# Computational notebook: a helical minibinder against a *Streptomyces* ADF-H domain protein

The target is an ADF-H domain-containing protein from *Streptomyces*. The binder is a 79-residue helical minibinder.

Target sequence: MSSHMSVDDTCVSAFRELKGKREVNTVIYRLTDALDTCVVERQGNLTHDELLSALPAHEPRLVVHDLAFAMADGARRNRILLISWLPRGINPRHEAANDHARAALLESLDGSPLSVRATDLAELDYHRLVSGARAGALRRSVPGSMSGSTVSMGQTSALGDGAQSASSRRSV

Starting binder sequence: SEEERLRRIVREVYRELGRLDRKTEDVEEIRRRLERFIERVLREEGADLEGLIKAARELNHYPEIVDYFERLRIRFRRR

This is the structural model for those sequences.
Amino acid sequence: MSSHMSVDDTCVSAFRELKGKREVNTVIYRLTDALDTCVVERQGNLTHDELLSALPAHEPRLVVHDLAFAMADGARRNRILLISWLPRGINPRHEAANDHARAALLESLDGSPLSVRATDLAELDYHRLVSGARAGALRRSVPGSMSGSTVSMGQTSALGDGAQSASSRRSV
Amino acid sequence: SEEERLRRIVREVYRELGRLDRKTEDVEEIRRRLERFIERVLREEGADLEGLIKAARELNHYPEIVDYFERLRIRFRRR
């Protein structure tokens, strides 16, 4: 059996603390050294600068983060993000394992968080994330998408109308 | 240091805003409760509002918190 990825039971309960009970805004997940198990590294109520400081420069992570922001009219909004932190220069085996953990985690979670893939901290700048969330530019994470790698904010439509004409792509 | 203390306070205000955002959608209730929280923190910590505004701007991630501090500053000056 290759590619086996276990999701520790604490991963699901930590997500429920965030989404269901709404007691925390962040869960940081990591892989064990064997790259075969996804575990909770940290959960809590982190400020954005604390979140960025918690991401190691040379190791991947998965983060579920409840992004809180204001719309232009002052209305408050929350959007749950699933962030794949994949810093540049990491071992491709660790990157692949992180992507497998993401897929396994998504199968265990109840919901469809918005997908974010970042290779440096500038891509996780608070204002950039809020801009993407306001504009509806972030895509929902779906189990069939291993990396969720798609064009991020600033995506240009192919024929100026990049609409899905009867495509089989679905948002849950 | 005083800088670190002020940043800690700004982070606590941000956490409280987030907690309120997660529990209610009433914007006026959030504003009222957060402002009372900030007033309590200022009293208990002895921090001045100008120092907190400077710290909040330096953190650069929290424009909403700067706005709340600015509104409190205006209210206090009108007294």
């Amino acid at each position: 059996m290759s590619s086996h990825m276990s999701v520790d039971d604490t991963c699901v309960s930590a997500f429920r603390e965030l989404k269901g009970k709404r007691e925390v805004n962040t869960v940081i997940y990591r892989l064990t050294d064997a790259l075969d198990t996804c575990v909770v590294e940290r959960q809590g109520n982190l400020t954005h600068d604390e979140l960025l400081s918690a991401l190691p420069a040379h190791e991947p992570r998965l983060v579920v983060h409840d992004l809180a922001f204001a719309m232009a009219d002052g209305a408050r909004r929350n959007r749950i993000l699933l962030i794949s932190w994949l810093p540049r220069g990491i071992n491709p085996r660790h990157e692949a394992a992180n992507d497998h953990a993401r897929a396994a985690l998504l199968e265990s979670l109840d919901g469809s968080p918005l997908s974010v893939r970042a290779t440096d901290l500038a891509e996780l700048d608070y204002h950039r994330l809020v801009s993407g969330a306001r504009a509806g530019a972030l895509r929902r994470s779906v189990p069939g998408s291993m990396s969720g790698s798609t064009v991020s904010m600033g995506q240009t439509s192919a024929l100026g109308d990049g609409a899905q004409s009867a495509s089989s792509r679905r948002s849950v | 240091s005083e800088e670190e203390r002020l940043r800690r306070i700004v982070r606590e205000v941000y956490r409280e805003l987030g907690r309120l955002d997660r529990k209610t959608e009433d914007v006026e209730e959030i504003r009222r409760r957060l402002e009372r929280f900030i007033e309590r923190v200022l009293r208990e910590e002895g921090a001045d509002l100008e120092g907190l505004i400077k710290a909040a701007r330096e953190l650069n991630h929290y424009p909403e918190i700067v706005d709340y501090f600015e509104r409190l500053r205006i209210r206090f000056r009108r007294r």

The site poses a mixed chemical problem. Acidic D49 and E50 lie close to the polar residues N45 and T47, while basic R76 and R77 sit on a strand near the small, greasy A68 and the aromatic F69. Y126 and H127 add a further edge, and the target's own R22 sits in a loop. A binder therefore has to answer charges of both signs, satisfy exposed backbone, and still find something to pack against.

The starting binder meets this surface mainly with helix 1 and with the loop that leads into helix 4. Each mutant below is compared with the best design so far, called the baseline. Everything here, structures and outcomes alike, comes from a structure prediction model, and no experiment has checked it.

## P63G

The first replacement is at the start of binder helix 4, where P63 rests against target Y126 and H127. Glycine removes the side chain altogether.

With the starting design as the baseline, P63G is predicted to lower affinity for the target. The model finds no reliable placement for G63, so there are no new contacts to read. A likely reason is that glycine has no side chain to cover Y126 and H127, and is more flexible than proline. The baseline keeps P63.

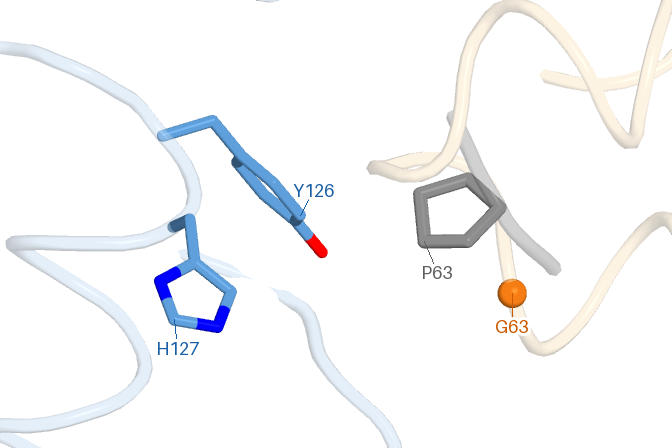
P63G in close-up, with the old side chain in gray, the new residue in orange and target residues Y126 and H127 in blue. Only one of the repeated predictions is pictured each time, with dashes for its possible hydrogen bonds; a bond that most other predictions lack is treated as absent in the text.

## D21Q

D21 is on binder helix 1, where it packs against target R76 and forms a salt bridge with it. Glutamine is longer and gives up the negative charge.

Scored against the baseline, the D21Q mutant is predicted to bind better. Q21 stays against R76 and hydrogen-bonds to it, and its side chain also hydrogen-bonds to the backbone of F69 and R77. The inference is that a longer, neutral amide earns more from several hydrogen bonds here than the acid does from one salt bridge. D21Q is carried forward as the new baseline.

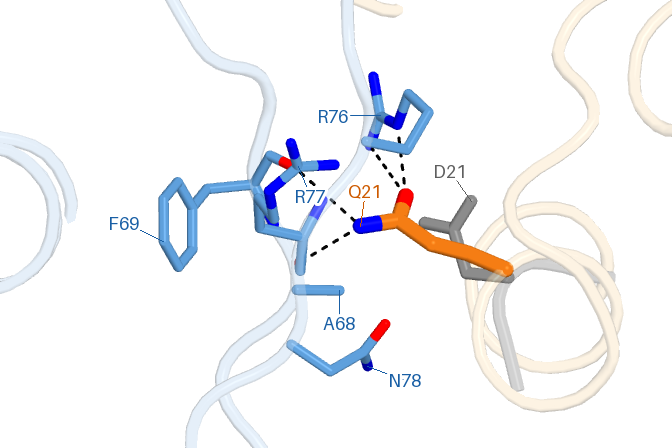
D21Q in close-up, with target residues A68, F69, R76, R77 and N78.

## R22I

Next along helix 1, binder R22 faces the target residue that happens to share its name and number. The binder's arginine packs on target R22, hydrogen-bonds to that residue's backbone through both its own backbone and its side chain, and hydrogen-bonds to target N45. Isoleucine is greasy and uncharged.

Basically, R22I is predicted to push binding sharply downward. No trustworthy pose emerges for I22. Isoleucine's side chain cannot form hydrogen bonds, which probably leaves this polar patch unsatisfied. The baseline keeps R22.

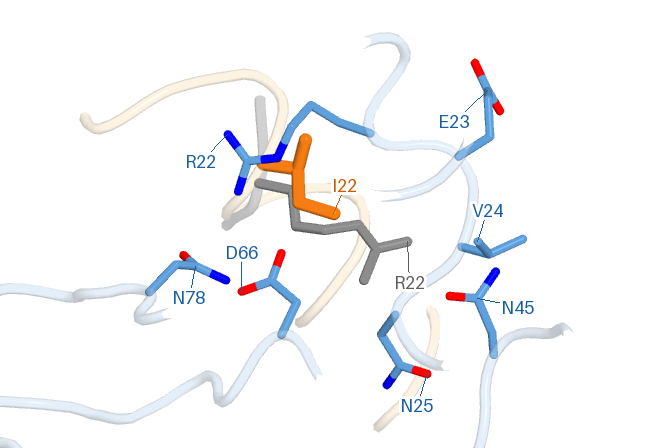
R22I laid onto the earlier design's pose, with target residues including R22, E23, N45 and D66.

## P63N

Position 63 again, now in the D21Q baseline, where P63 rests against H127. Asparagine is of modest size but polar.

With that design as the baseline, P63N is predicted to lower affinity for the target. N63 holds no lasting contact with the target. Its polar side chain probably replaces proline's packing poorly. P63 stays.

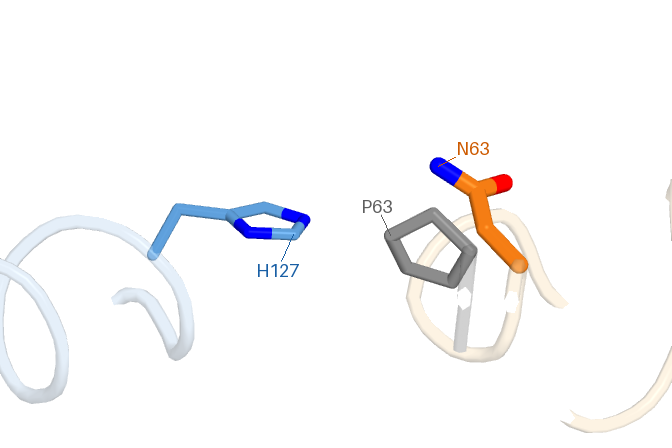
P63N in close-up, with target residue H127.

## I30E

I30 is on binder helix 2 and makes only a glancing contact with target R76. Glutamate brings a negative charge within the neighborhood of that positive one.

Scored against the baseline, the I30E mutant is predicted to bind far worse. The model offers no dependable pose for E30. Such a slight contact in the baseline does not explain so large a loss. I30 may matter more to the binder's own packing, where a charge would be unwelcome, but the interface contacts cannot show this. I30 stays.

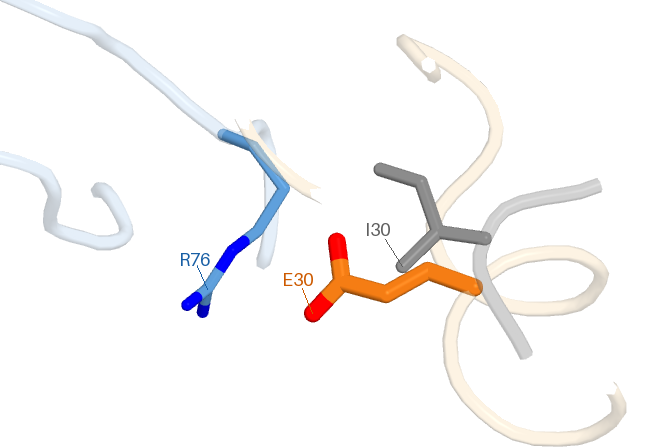
I30E in close-up, with target residue R76.

## Y62T

Y62 is in the binder loop just before helix 4. It hydrogen-bonds to target T47 and D49 and packs against T47. Threonine keeps a hydroxyl group but loses the aromatic ring and much of the size.

Basically, Y62T is predicted to push binding downward. T62 has no pose firm enough to interpret. The smaller side chain probably cannot cover the same surface or reach the same partners, hydroxyl or not. The baseline keeps Y62.

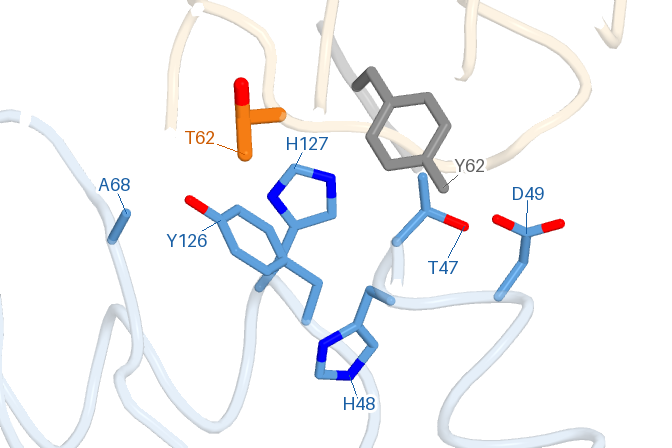
Y62T in close-up, with target residues including T47, D49, A68 and Y126.

## R22H

Back on helix 1, binder R22 still has its hydrogen bonds to the target's R22 and N45. Histidine can also hydrogen-bond, but it is shorter and often uncharged.

With the D21Q design as the baseline, R22H is predicted to lower affinity for the target by a large margin. H22 gets no convincing placement. The shorter ring probably cannot stand in for arginine's reach and its several hydrogen bonds. R22 stays.

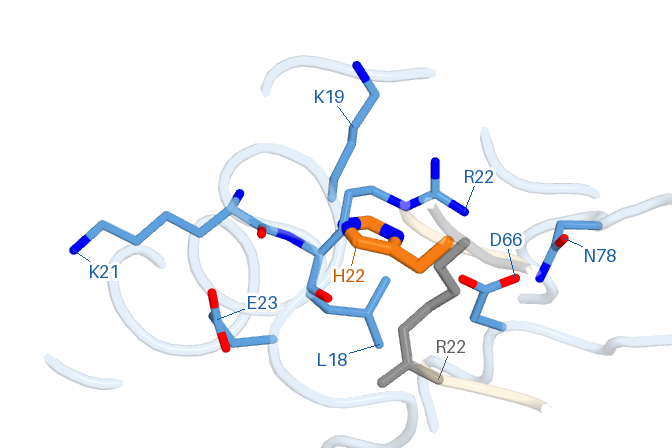
R22H laid onto the earlier design's pose, with target residues including K21, R22, E23 and D66.

## P63L

P63, at the start of helix 4, packs against H127. Leucine keeps the greasy character and adds bulk and flexibility.

Scored against the baseline, the P63L mutant is predicted to bind far worse. The model cannot settle L63 with any confidence. Since leucine is hydrophobic too, greasiness alone seems not to be what this position needs. Proline's compact, rigid shape is the likelier asset. P63 stays.

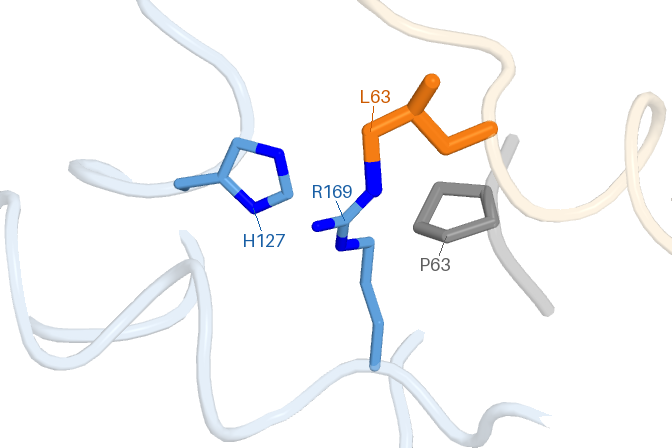
P63L in close-up, with target residues H127 and R169.

## R22M

Methionine at position 22 is long and flexible, but it lacks arginine's charge and hydrogen-bonding groups. The residue it replaces bonds to target R22 and N45.

Basically, R22M is predicted to push binding strongly downward. M22 has no reliable pose. Length without strong polarity is probably not enough beside these polar partners. The baseline is unchanged.

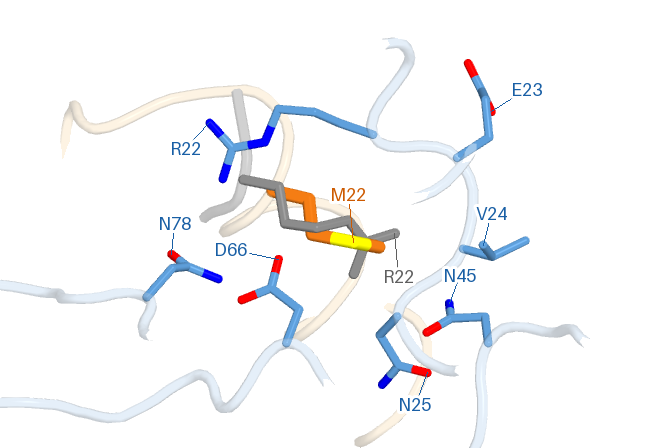
R22M in close-up, with target residues including R22, E23, N45 and D66.

## R22Y

Tyrosine offers a broad aromatic ring and a hydroxyl group in place of the arginine that packs on target R22 and bonds to it and to N45.

With the same baseline, R22Y is predicted to lower affinity for the target greatly. No believable arrangement appears for Y22. One hydroxyl on a bulky, rigid ring is probably a poor substitute for arginine's several hydrogen bonds. R22 stays.

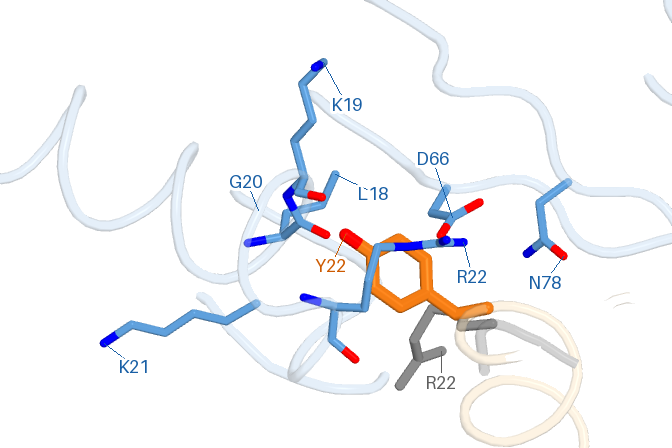
R22Y laid onto the earlier design's pose, with target residues including K19, K21, R22 and D66.

## R15W

R15, also on helix 1, packs on target N45 and T47 and forms a salt bridge with E50. Tryptophan is large, aromatic and neutral.

Scored against the baseline, the R15W mutant is predicted to bind far worse. W15 is left without a well-defined pose. The replacement removes the positive charge that answers E50, and extra aromatic surface probably does not repay that loss. R15 stays.

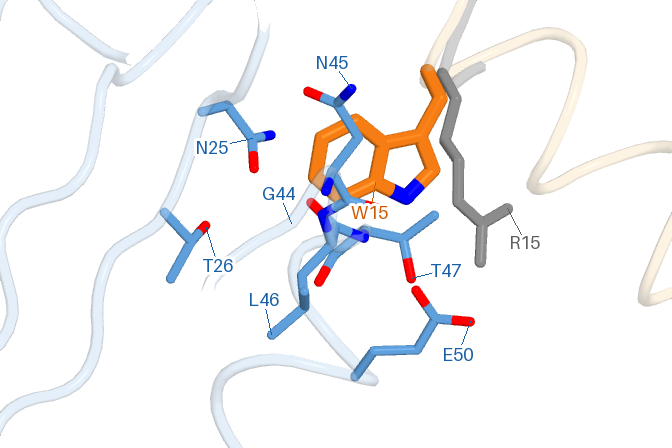
R15W laid onto the earlier design's pose, with target residues including N45, T47 and E50.

## R11N

One helical turn before R15, R11 packs on target T47 and E50 and forms a salt bridge with D49. Asparagine is polar, but short and neutral.

Basically, R11N is predicted to push binding downward. The model gives no clear pose for N11. Both the charge that pairs with D49 and the length to reach it are gone, which is the probable cause. R11 stays.

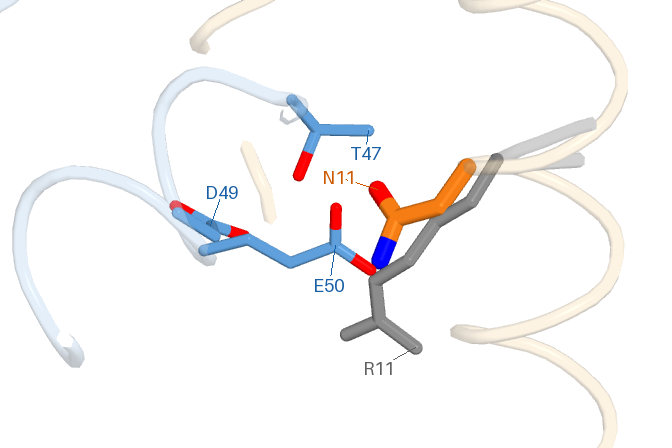
R11N in close-up, with target residues T47, D49 and E50.

## R22E

Glutamate reverses the charge at position 22, where the binder's arginine bonds to target R22 and N45. On charge alone, an acid facing the target's arginine might look attractive.

With the D21Q design as the baseline, R22E is predicted to lower affinity for the target severely. E22 has no pose worth interpreting. Opposite charge does not appear to make up for losing arginine's hydrogen bonds to target R22 and N45. The baseline keeps R22.

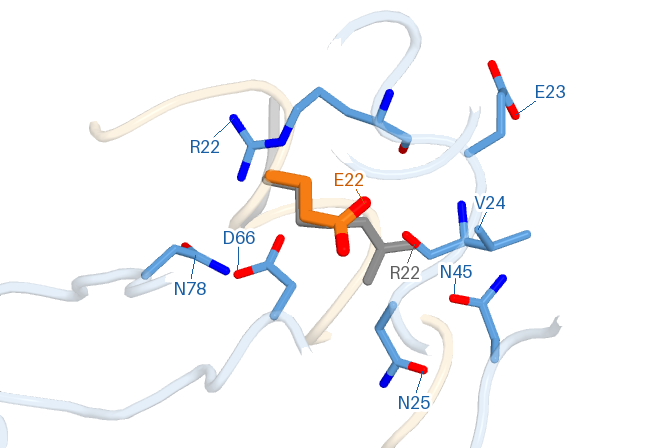
R22E laid onto the earlier design's pose, with target residues including R22, E23, N45 and D66.

## R22Q

Glutamine is neutral, polar and fairly long, and can hydrogen-bond, as can the arginine that holds target R22 and N45.

Scored against the baseline, the R22Q mutant is predicted to bind far worse. Q22 is not placed with confidence. Being polar is evidently not sufficient in the model; glutamine is shorter than arginine and has fewer hydrogen-bonding groups, which may be why. R22 stays.

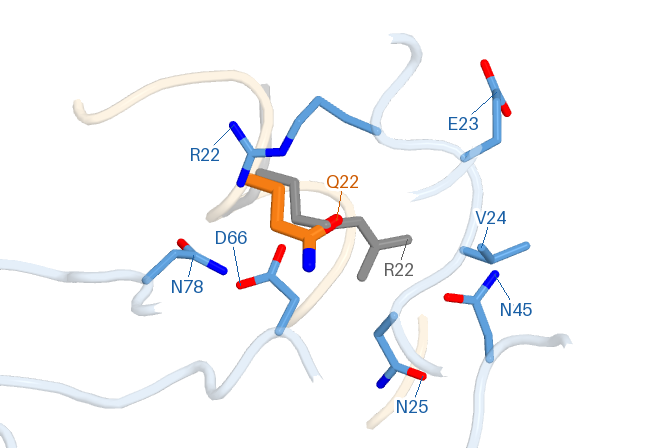
R22Q laid onto the earlier design's pose, with target residues including R22, E23, N45 and D66.

## Q21M

Q21 hydrogen-bonds to the backbone of target F69 and R77 and to R76, which it also packs against. Methionine is similar in length but largely nonpolar.

Basically, Q21M is predicted to push binding downward. M21 has no secure pose. With length nearly matched, the lost hydrogen bonds are the likeliest reason. Q21 stays.

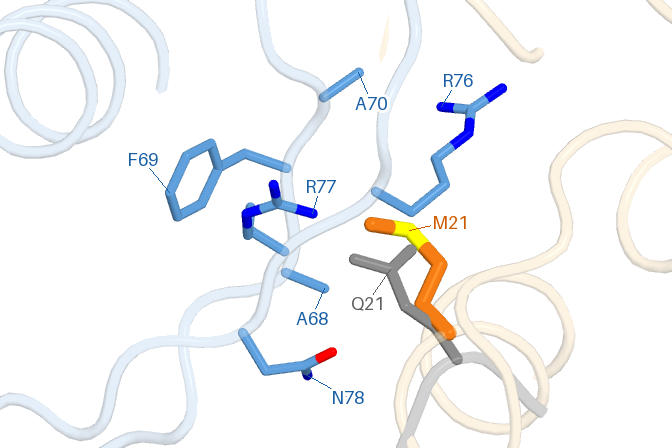
Q21M in close-up, with target residues including F69, R76, R77 and N78.

## E64V

E64 is on binder helix 4, next to P63. Its side chain hydrogen-bonds to the backbone of target A70 and forms a salt bridge with R76. Valine is smaller, neutral and greasy.

With the D21Q design as the baseline, E64V is predicted to raise affinity for the target by a large margin. V64 itself makes only light contact with A70 and R76. The gains appear elsewhere: V27 now packs on R76, L59 on D49, and Y62 on A68. Losing the acid may let the binder settle into a closer fit, but the contacts do not prove that. E64V is carried forward.

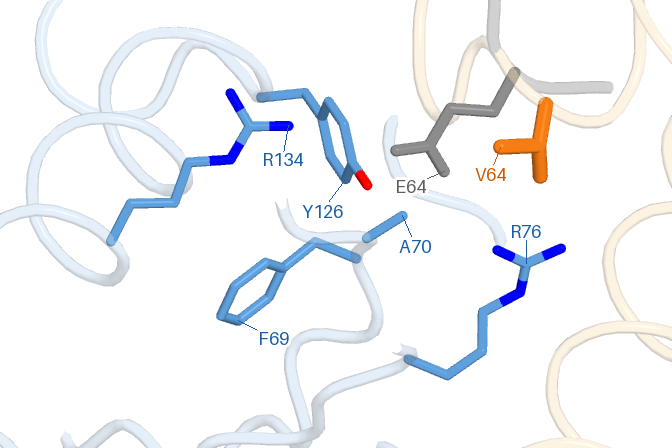
E64V in close-up, with target residues including F69, A70, R76 and Y126.

## The design at the end of the series

The best design overall is the D21Q/E64V mutant, predicted to bind far better than the starting binder, with a confidently modelled interface.

Final binder sequence: SEEERLRRIVREVYRELGRLQRKTEDVEEIRRRLERFIERVLREEGADLEGLIKAARELNHYPVIVDYFERLRIRFRRR

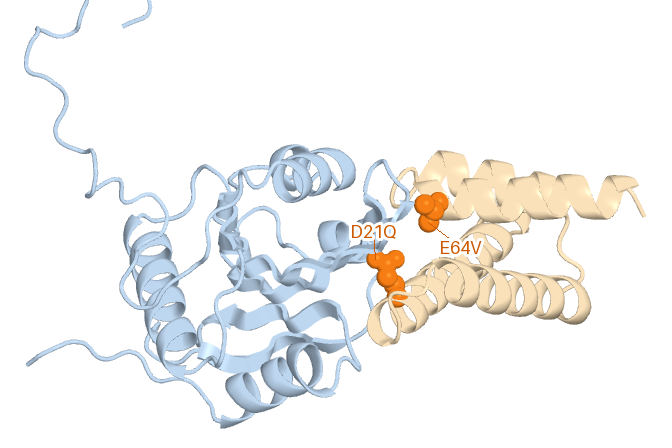
The whole final complex, with the target in pale blue, the binder in pale orange, and the side chains that differ from the start as orange spheres.

## What this target wants from a binder

The predictions favor a polar, well-charged helix 1. Positions 11 and 15 call for arginine, whose positive charge answers target D49 and E50; neutral asparagine at 11 and tryptophan at 15 both fare worse. Position 22 is the most exacting one tested. Greasy, aromatic, acidic and neutral polar replacements all fail badly there, so arginine should be kept, although lysine remains untested. Position 21 favors a neutral side chain that can hydrogen-bond to the strand carrying R76 and R77 and to the backbone of F69. Glutamine does better there than either aspartate or methionine.

Around helix 4, position 63 favors proline over glycine, asparagine and leucine, so both lost packing and added bulk are best avoided. Position 62 favors a large aromatic side chain over threonine, and in the final model Y62 packs on A68, F69 and Y126. At position 64, valine is preferred to glutamate, even though it gives up a salt bridge; the reason remains uncertain. An acid at position 30 is best avoided, also for reasons the contacts leave open.

The final model also places Y14, L59, N60 and H61 against the target, but no replacement tests them. The broader lesson is that a visible salt bridge is not always worth keeping: those from R11 and R15 seem valuable, while those to R76 from positions 21 and 64 are both given up in the design predicted to bind best.